Biochemist: The target is LolA, the outer membrane lipoprotein carrier protein of Gammaproteobacteria, with this sequence: MKKPIKNPSCLKLLLLLPVLLPANAAHAVDTEWKVMQRMQSDTAVRIAYRETRILELIDQPWQGSGYLYSLAPDLMIKEQLQPERVLMGIKGDRMLYFDPVNNLRHRGELDAANPLSLHIAFFNALVNADVALLHRVYRVDFDAREQDWLMTLKPRRGDRSGLTVVISGQPGQQAERIEIRQADGDFSEFLLRKDAEGEAIETEVNRLYKELQGN

The starting design is a 93-residue minibinder: SEKKYRIYAFKLKNGEIHVIIEDEDGDLSLIVKIKDGKPTVEFYDDDFEVVDAELDKGKLFFYDEDGELVLELDLSDLDEDNDQLEIEVVLVD

Backbone model:
Amino acid sequence: MKKPIKNPSCLKLLLLLPVLLPANAAHAVDTEWKVMQRMQSDTAVRIAYRETRILELIDQPWQGSGYLYSLAPDLMIKEQLQPERVLMGIKGDRMLYFDPVNNLRHRGELDAANPLSLHIAFFNALVNADVALLHRVYRVDFDAREQDWLMTLKPRRGDRSGLTVVISGQPGQQAERIEIRQADGDFSEFLLRKDAEGEAIETEVNRLYKELQGN
Amino acid sequence: SEKKYRIYAFKLKNGEIHVIIEDEDGDLSLIVKIKDGKPTVEFYDDDFEVVDAELDKGKLFFYDEDGELVLELDLSDLDEDNDQLEIEVVLVD
């Protein structure tokens, strides 16, 4: 019979101002969510990567390559294949590391005070389209431009290195590049290419996860 | 006084809804994850007056510690074709 009576205080008057999506170029407006959504899959995904690191005091750039795997909702595995095999993964808020060549294992929590967390959380958020994780760890700025889109990430807390991560791609396309810069001039670049998805990849992800756990 | 907040809501393919509230300086105020119709709230600003949230018929209601409604967000239009919203709200003290 009676509708619920809402008793907002007169001091809490809500002035709701809808923010329409930014002024659109027809058909091609990228948004943070559209970019994250393109990374989503109903099945396991494998993304090939090539990494180049340029360190301030080293004349020769370091190069590496491997795969990023996702299995929804909360599993990411980074398998470095070159120069040496190293596994790194996130399951929920747990971080796992395994270096089979040197038989080294580490376990930890996703924690802004841990420098490793700041360098890998965006991989997990990106490949699993986890916008809550992305915004929990980073301030996010998104810029859709005529020739590309840019997603800029800066840690909210716990960062002593001046870390900036820039994820980018062509209009309407998946993320294809990640740049990682620190205030001291250290620079890393990842080039990404979606490689495979489906049941065979899910089998591989599950096998890699057991290896990370030590099973 | 007036305080501005930016609210993002995203509907994931698995049906979860993630809601992020930031203040005008870009600082995180709270995150709500809605899974199977049940909201879970993560708080990031002790001075933000919201302490609880409930979902009812596609609307997310935010309450202060006295149980008074602070903010209402209509999520009923989120679907596969309209899977995000971004709004700016002004709260008046």

Where do they meet?

Structural biologist: Binder F10 and L12 rest against target W33, while binder H18, I20 and I31 cover a helical patch formed by target V131, A132, H135 and R136. Binder E42, D27 and E22 form salt bridges with target R136, R139 and R156, respectively. All structures and binding changes here are computed, and none is confirmed by measurement.

Biochemist: With F61Y, is the binder predicted to become less sticky toward the target?

Structural biologist: Yes, less sticky. Binder F61, in strand 6, has no stable contact with the target, yet adding a hydroxyl leaves the mutant without a reliable placement. The contacts don't explain why.

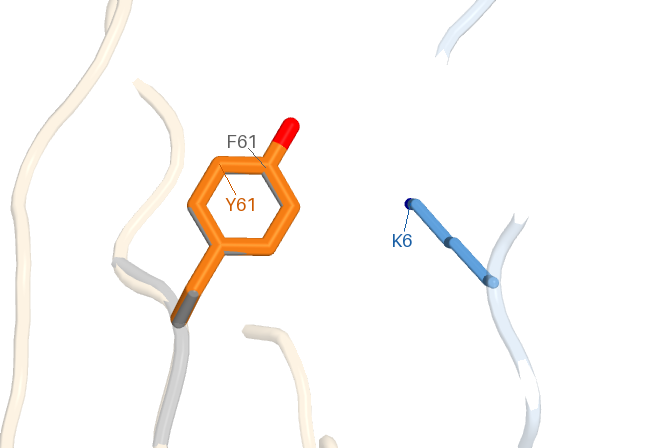
F61Y overlaid on the earlier design's pose near target K6, with the old side chain gray, the new one orange and target residues blue. Dashes in these pictures mark polar contacts in a single prediction; the text follows the consensus of the predictions, so the two can differ.

Biochemist: Is L28Y with V92P bad news for predicted binding?

Structural biologist: Yes, bad news, and the binding mode becomes uncertain. Binder loop residue L28 lies against target R156, while V92 in strand 8 makes no lasting contact. Tyrosine may crowd the arginine, or proline may disrupt the strand; this mutant can't separate the two.

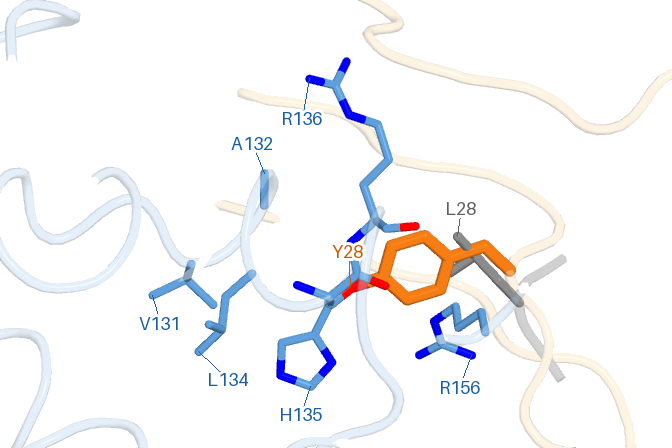
L28Y with target residues including H135, R136 and R156.

Biochemist: Does V70L reduce the predicted affinity?

Structural biologist: Yes, it reduces it, and no dependable complex emerges. Binder V70, in strand 7, has no regular target contact to lose. Leucine favors strands less than valine does, so the cost might lie in the binder's fold.

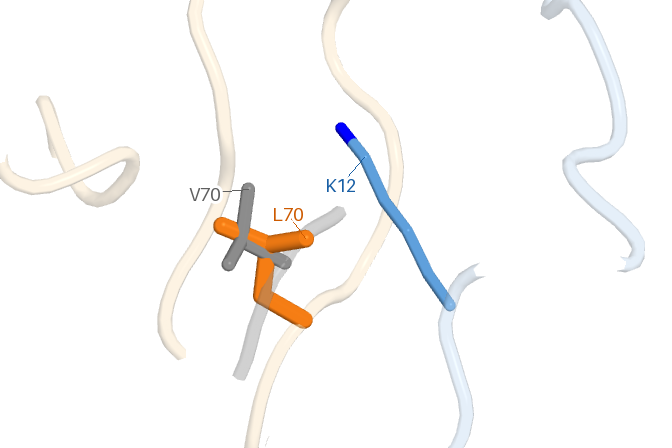
V70L with target K12.

Biochemist: Is the K13N and D64N mutant expected to be less sticky?

Structural biologist: Yes, less sticky, with no trustworthy pose. Both are binder loop positions: K13 leans on target Q40, and D64 has no settled contact. Each substitution removes a charge, but neither can be blamed individually.

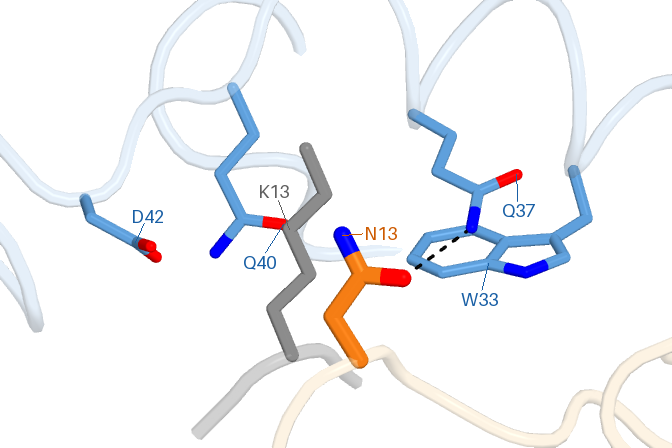
K13N with target W33, Q37, Q40 and D42.

Biochemist: Is V92E bad news in the predictions?

Structural biologist: No, neither good nor bad. The pose shifts and binder K13 comes against target Q37, but position 92 has no persistent contact as either valine or glutamate. The starting design remains the running best.

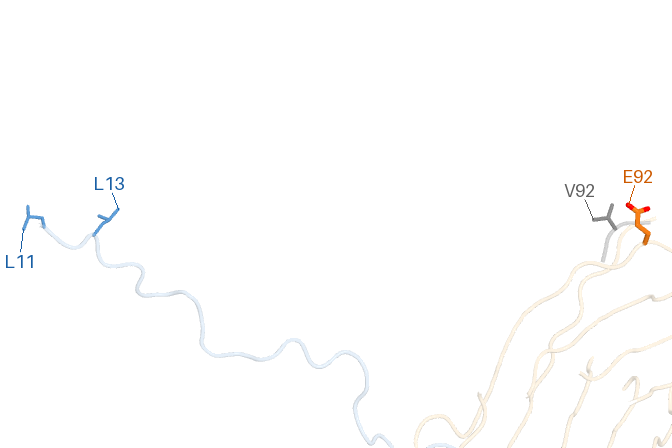
V92E with target L11 and L13.

Biochemist: Does I20F with I31G reduce the computed affinity?

Structural biologist: Yes, greatly, and the mutant can't be placed with confidence. Binder I20 in strand 2 covers target V131 and H135, and I31 in strand 3 covers target A132 and R136. Phenylalanine adds bulk while glycine removes a side chain and loosens a strand, so either could spoil the fit against this helix.

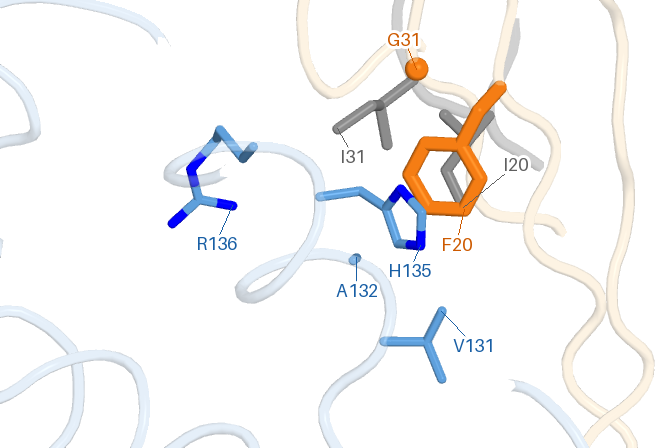
I20F and I31G with target V131, A132, H135 and R136.

Biochemist: With E88W and V90F, is the binder predicted to be less sticky?

Structural biologist: Yes, less sticky. In binder strand 8, E88 grazes target L15 and L16, and V90 grazes target L13. Aromatic rings might seem suited to that leucine-rich loop, but together they leave the pose unresolved.

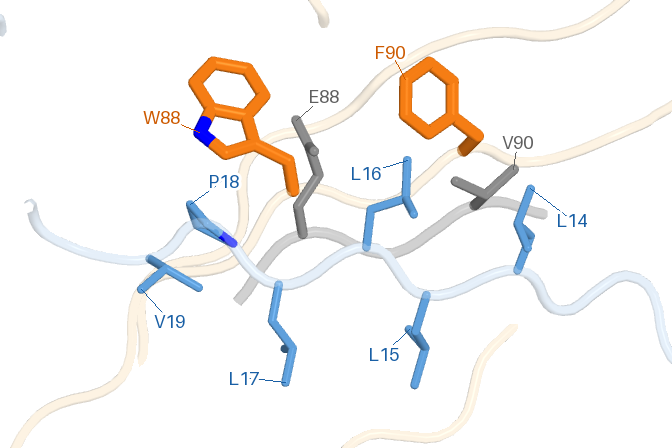
E88W and V90F with the target stretch from L14 to V19.

Biochemist: Is D52K with D83S bad news for modelled binding?

Structural biologist: No, it's good news, and this mutant becomes the running best. Binder position 52, in strand 5, has no consistent contact before or after. Binder loop residue D83 touches target W33 and hydrogen-bonds to it and Q37, whereas serine only brushes Q37 in a shifted pose. Lost contacts don't explain a gain. Shedding negative charge might help, but neither substitution is isolated.

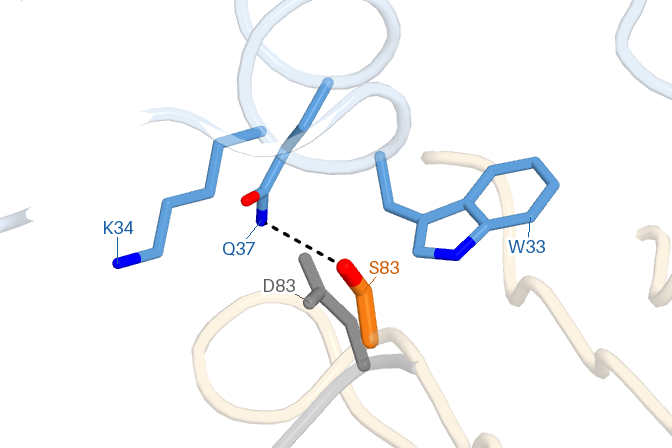
D83S with target W33, K34 and Q37.

Biochemist: Does adding Y8K and S83P reduce the predicted affinity?

Structural biologist: No, it raises it, and both carry forward. Binder Y8 in strand 1 has no firm contact, but as the pose shifts, lysine forms a salt bridge with target E32. Proline at binder position 83 skims target Q37, as serine does. The new charge pair is a plausible cause, though proline may also help by stiffening its loop.

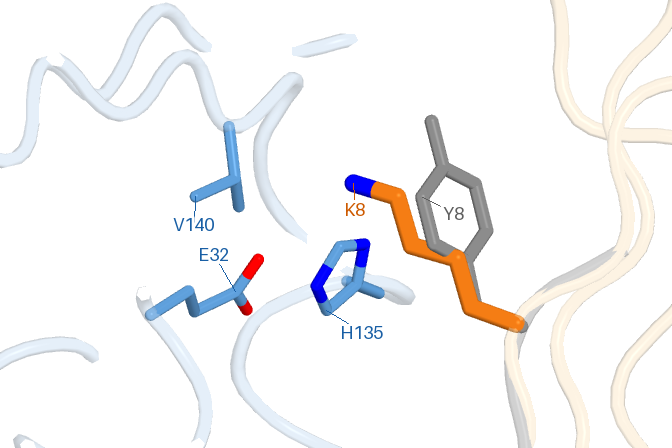
Y8K with target E32, H135 and V140, the old binder overlaid on the new pose.

Biochemist: With D77L, is the binder expected to become less sticky?

Structural biologist: Yes, less sticky than the running best. Neither side chain holds a target contact from this binder loop, so the interface offers no explanation. Leucine may simply be left exposed to water.

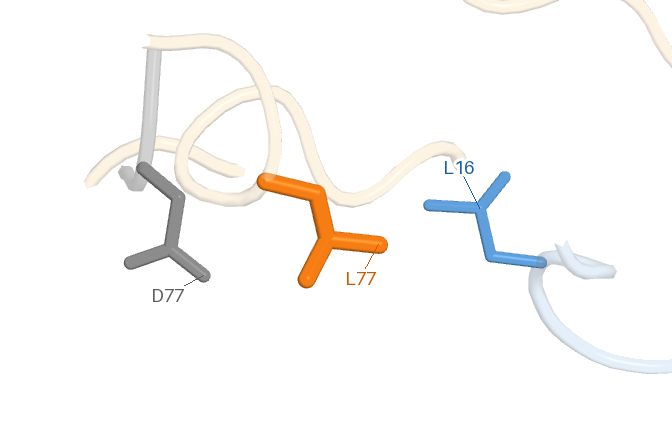
D77L with target L16.

Biochemist: Is E22Y with P83L bad news for predicted binding?

Structural biologist: Yes, very bad news, and no convincing pose remains. Binder E22 in strand 2 has a salt bridge with target R156 that tyrosine cannot make. Leucine also removes proline's backbone restraint beside target Q37. The missing charge is a reasonable suspect, but the substitutions come together.

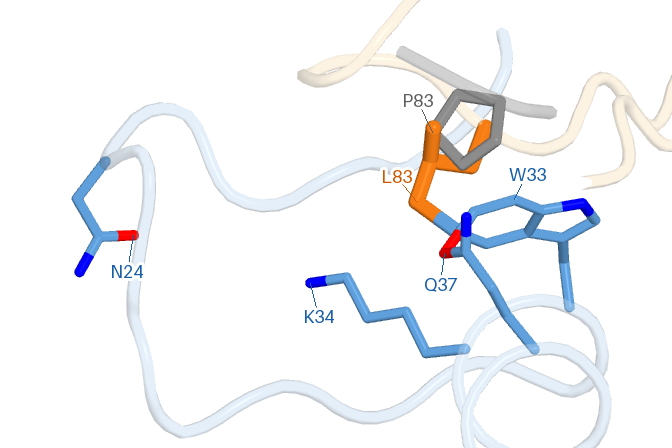
P83L with target N24, W33, K34 and Q37.

Biochemist: Does K8L reduce the computed affinity?

Structural biologist: Yes, sharply. The salt bridge from binder K8 to target E32 disappears, and leucine only just reaches target H135. Binder F10, K13 and E22 gain packing against target E32, Q37 and R156, respectively, while binder L12 leaves target Q40 and binder K33 leaves target A132. This single substitution suggests that position 8 benefits from a positive charge, which neither leucine nor the original tyrosine supplies.

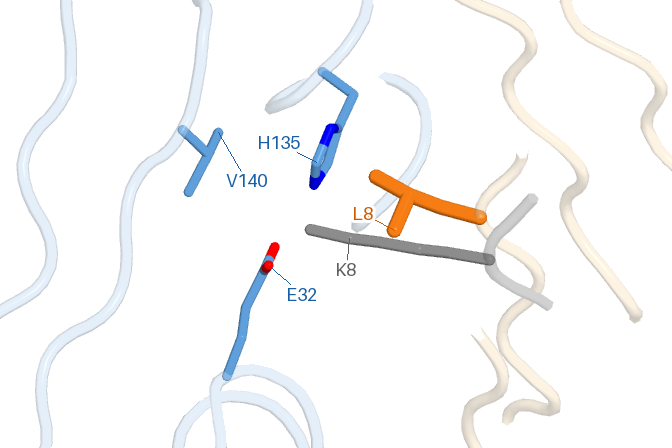
K8L with target E32, H135 and V140.

Biochemist: With K13N alone, is the binder predicted to become less sticky?

Structural biologist: No, it becomes stickier, giving a new running best. Binder K13 lies against target Q40 and hydrogen-bonds to it through the backbone; asparagine instead hydrogen-bonds to target Q37. The pose shifts, and binder L12 loses target Q40, but binder R6 gains a salt bridge with target D141, and binder K8 reaches target H135 and the V140 backbone. The shorter side chain may let strand 1 settle better. The earlier loss with K13N involves both D64N and a different background, so either could account for the contrast.

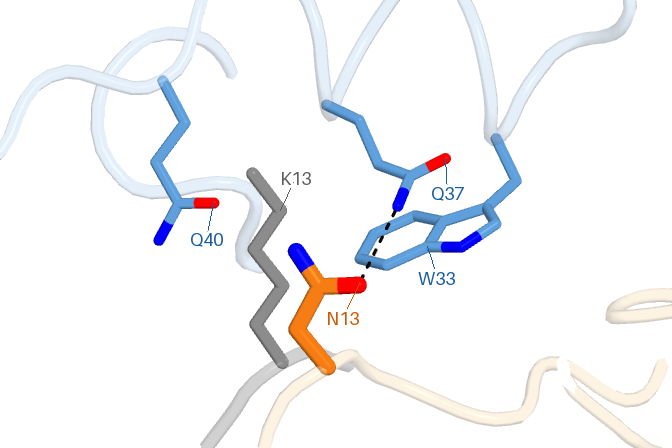
K13N with target W33, Q37 and Q40.

Biochemist: Is Y44D bad news in the predictions?

Structural biologist: Yes, bad news. Binder loop residue Y44 lies along target R136 and hydrogen-bonds to it. Aspartate, despite its complementary charge, keeps no contact, perhaps because it is too short. The shifted pose pairs binder K33 with target D130, but binder R6 loses target D141, and binder K8 loses target H135 and V140.

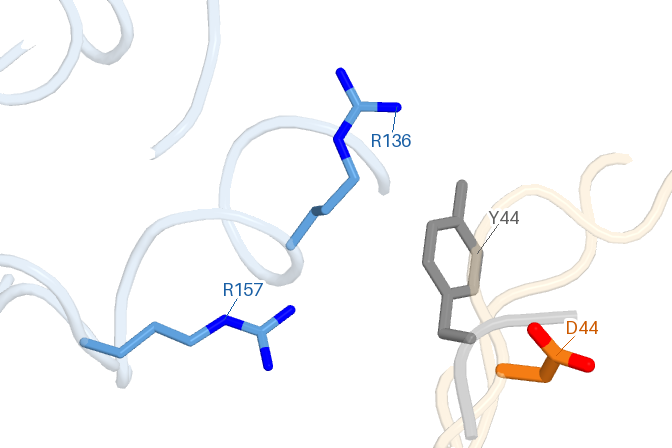
Y44D with target R136 and R157.

Biochemist: Does R6K with L71F reduce the predicted affinity?

Structural biologist: Yes, it reduces it. Binder R6 in strand 1, although close to the similarly charged target R139, bonds to target D141 and the V140 backbone. Lysine keeps neither link. In binder strand 7, phenylalanine loses L71's faint touch on target L13. The pose moves: binder D25 gains a backbone hydrogen bond to target R139, while binder K8, K11 and H18 lose contacts with target V140, W33 and V131, respectively. Arginine's broader hydrogen-bonding head may matter, though L71F could share the blame.

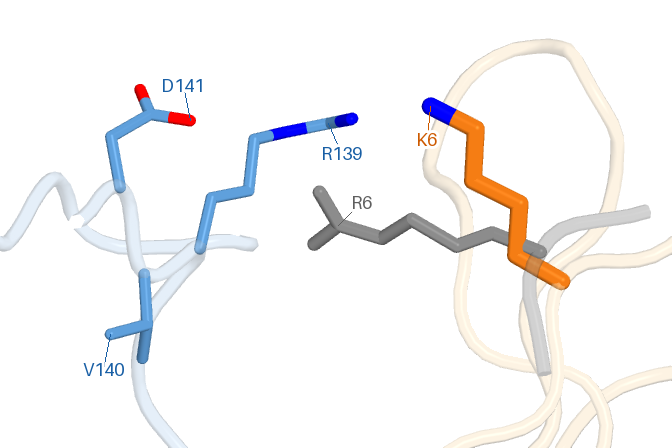
R6K with target R139, V140 and D141.

Biochemist: With H18V, is the binder expected to become less sticky?

Structural biologist: No, it becomes stickier and takes over as the running best. Binder H18 in strand 2 touches target V131, whereas valine nestles against both V131 and A132. A compact, nonpolar, strand-favoring side chain probably suits that patch better. Binder N13 also gains a hydrogen bond to target Q40, and binder L28 comes against target R136.

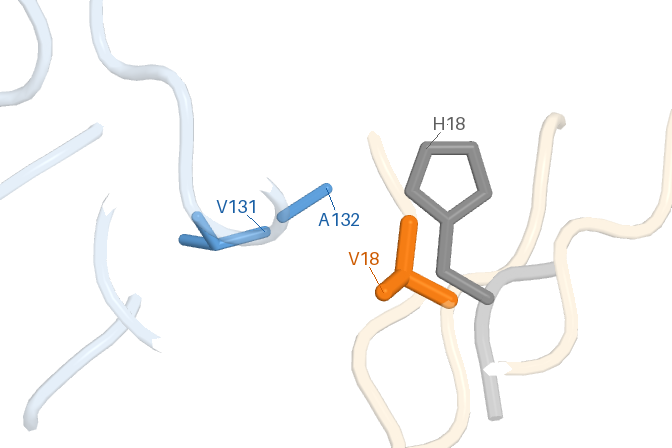
H18V with target V131 and A132.

Biochemist: Which design is best overall?

Structural biologist: That one, carrying Y8K, K13N, H18V, D52K and D83P. It is predicted to bind far better than the starting design, with a confidently modelled interface. Its sequence is: SEKKYRIKAFKLNNGEIVVIIEDEDGDLSLIVKIKDGKPTVEFYDDDFEVVKAELDKGKLFFYDEDGELVLELDLSDLDEDNPQLEIEVVLVD

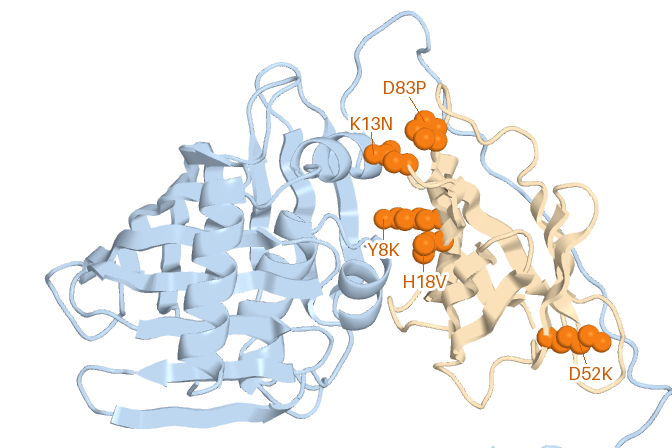
The final complex, with the target pale blue, the binder pale orange and side chains that differ from the start as orange spheres.

Biochemist: So what does this target want from a binder?

Structural biologist: The predictions favor a nonpolar center bordered by well-placed polar groups. Binder F10, L12, P83 and Q84 gather around target W33, while binder V18, I20 and I31 cover the helix from target V131 to R136, with valine preferred to histidine at position 18.

Around that center, they favor lysine at binder position 8 for target E32, asparagine at 13 for target Q37 and Q40, and tyrosine at 44 for target R136. Less directly supported are arginine at binder position 6 for target D141, and glutamates at 22 for target R139 and R156 and at 42 for target R136.

They disfavor leucine at binder position 8, aspartate at 44, and the paired changes at 20 and 31 or at 22 and 83. Larger side chains away from the main interface also fare poorly at binder positions 61, 70, and 88 with 90, as does leucine at 77, so a position without firm target contacts is not necessarily free to change.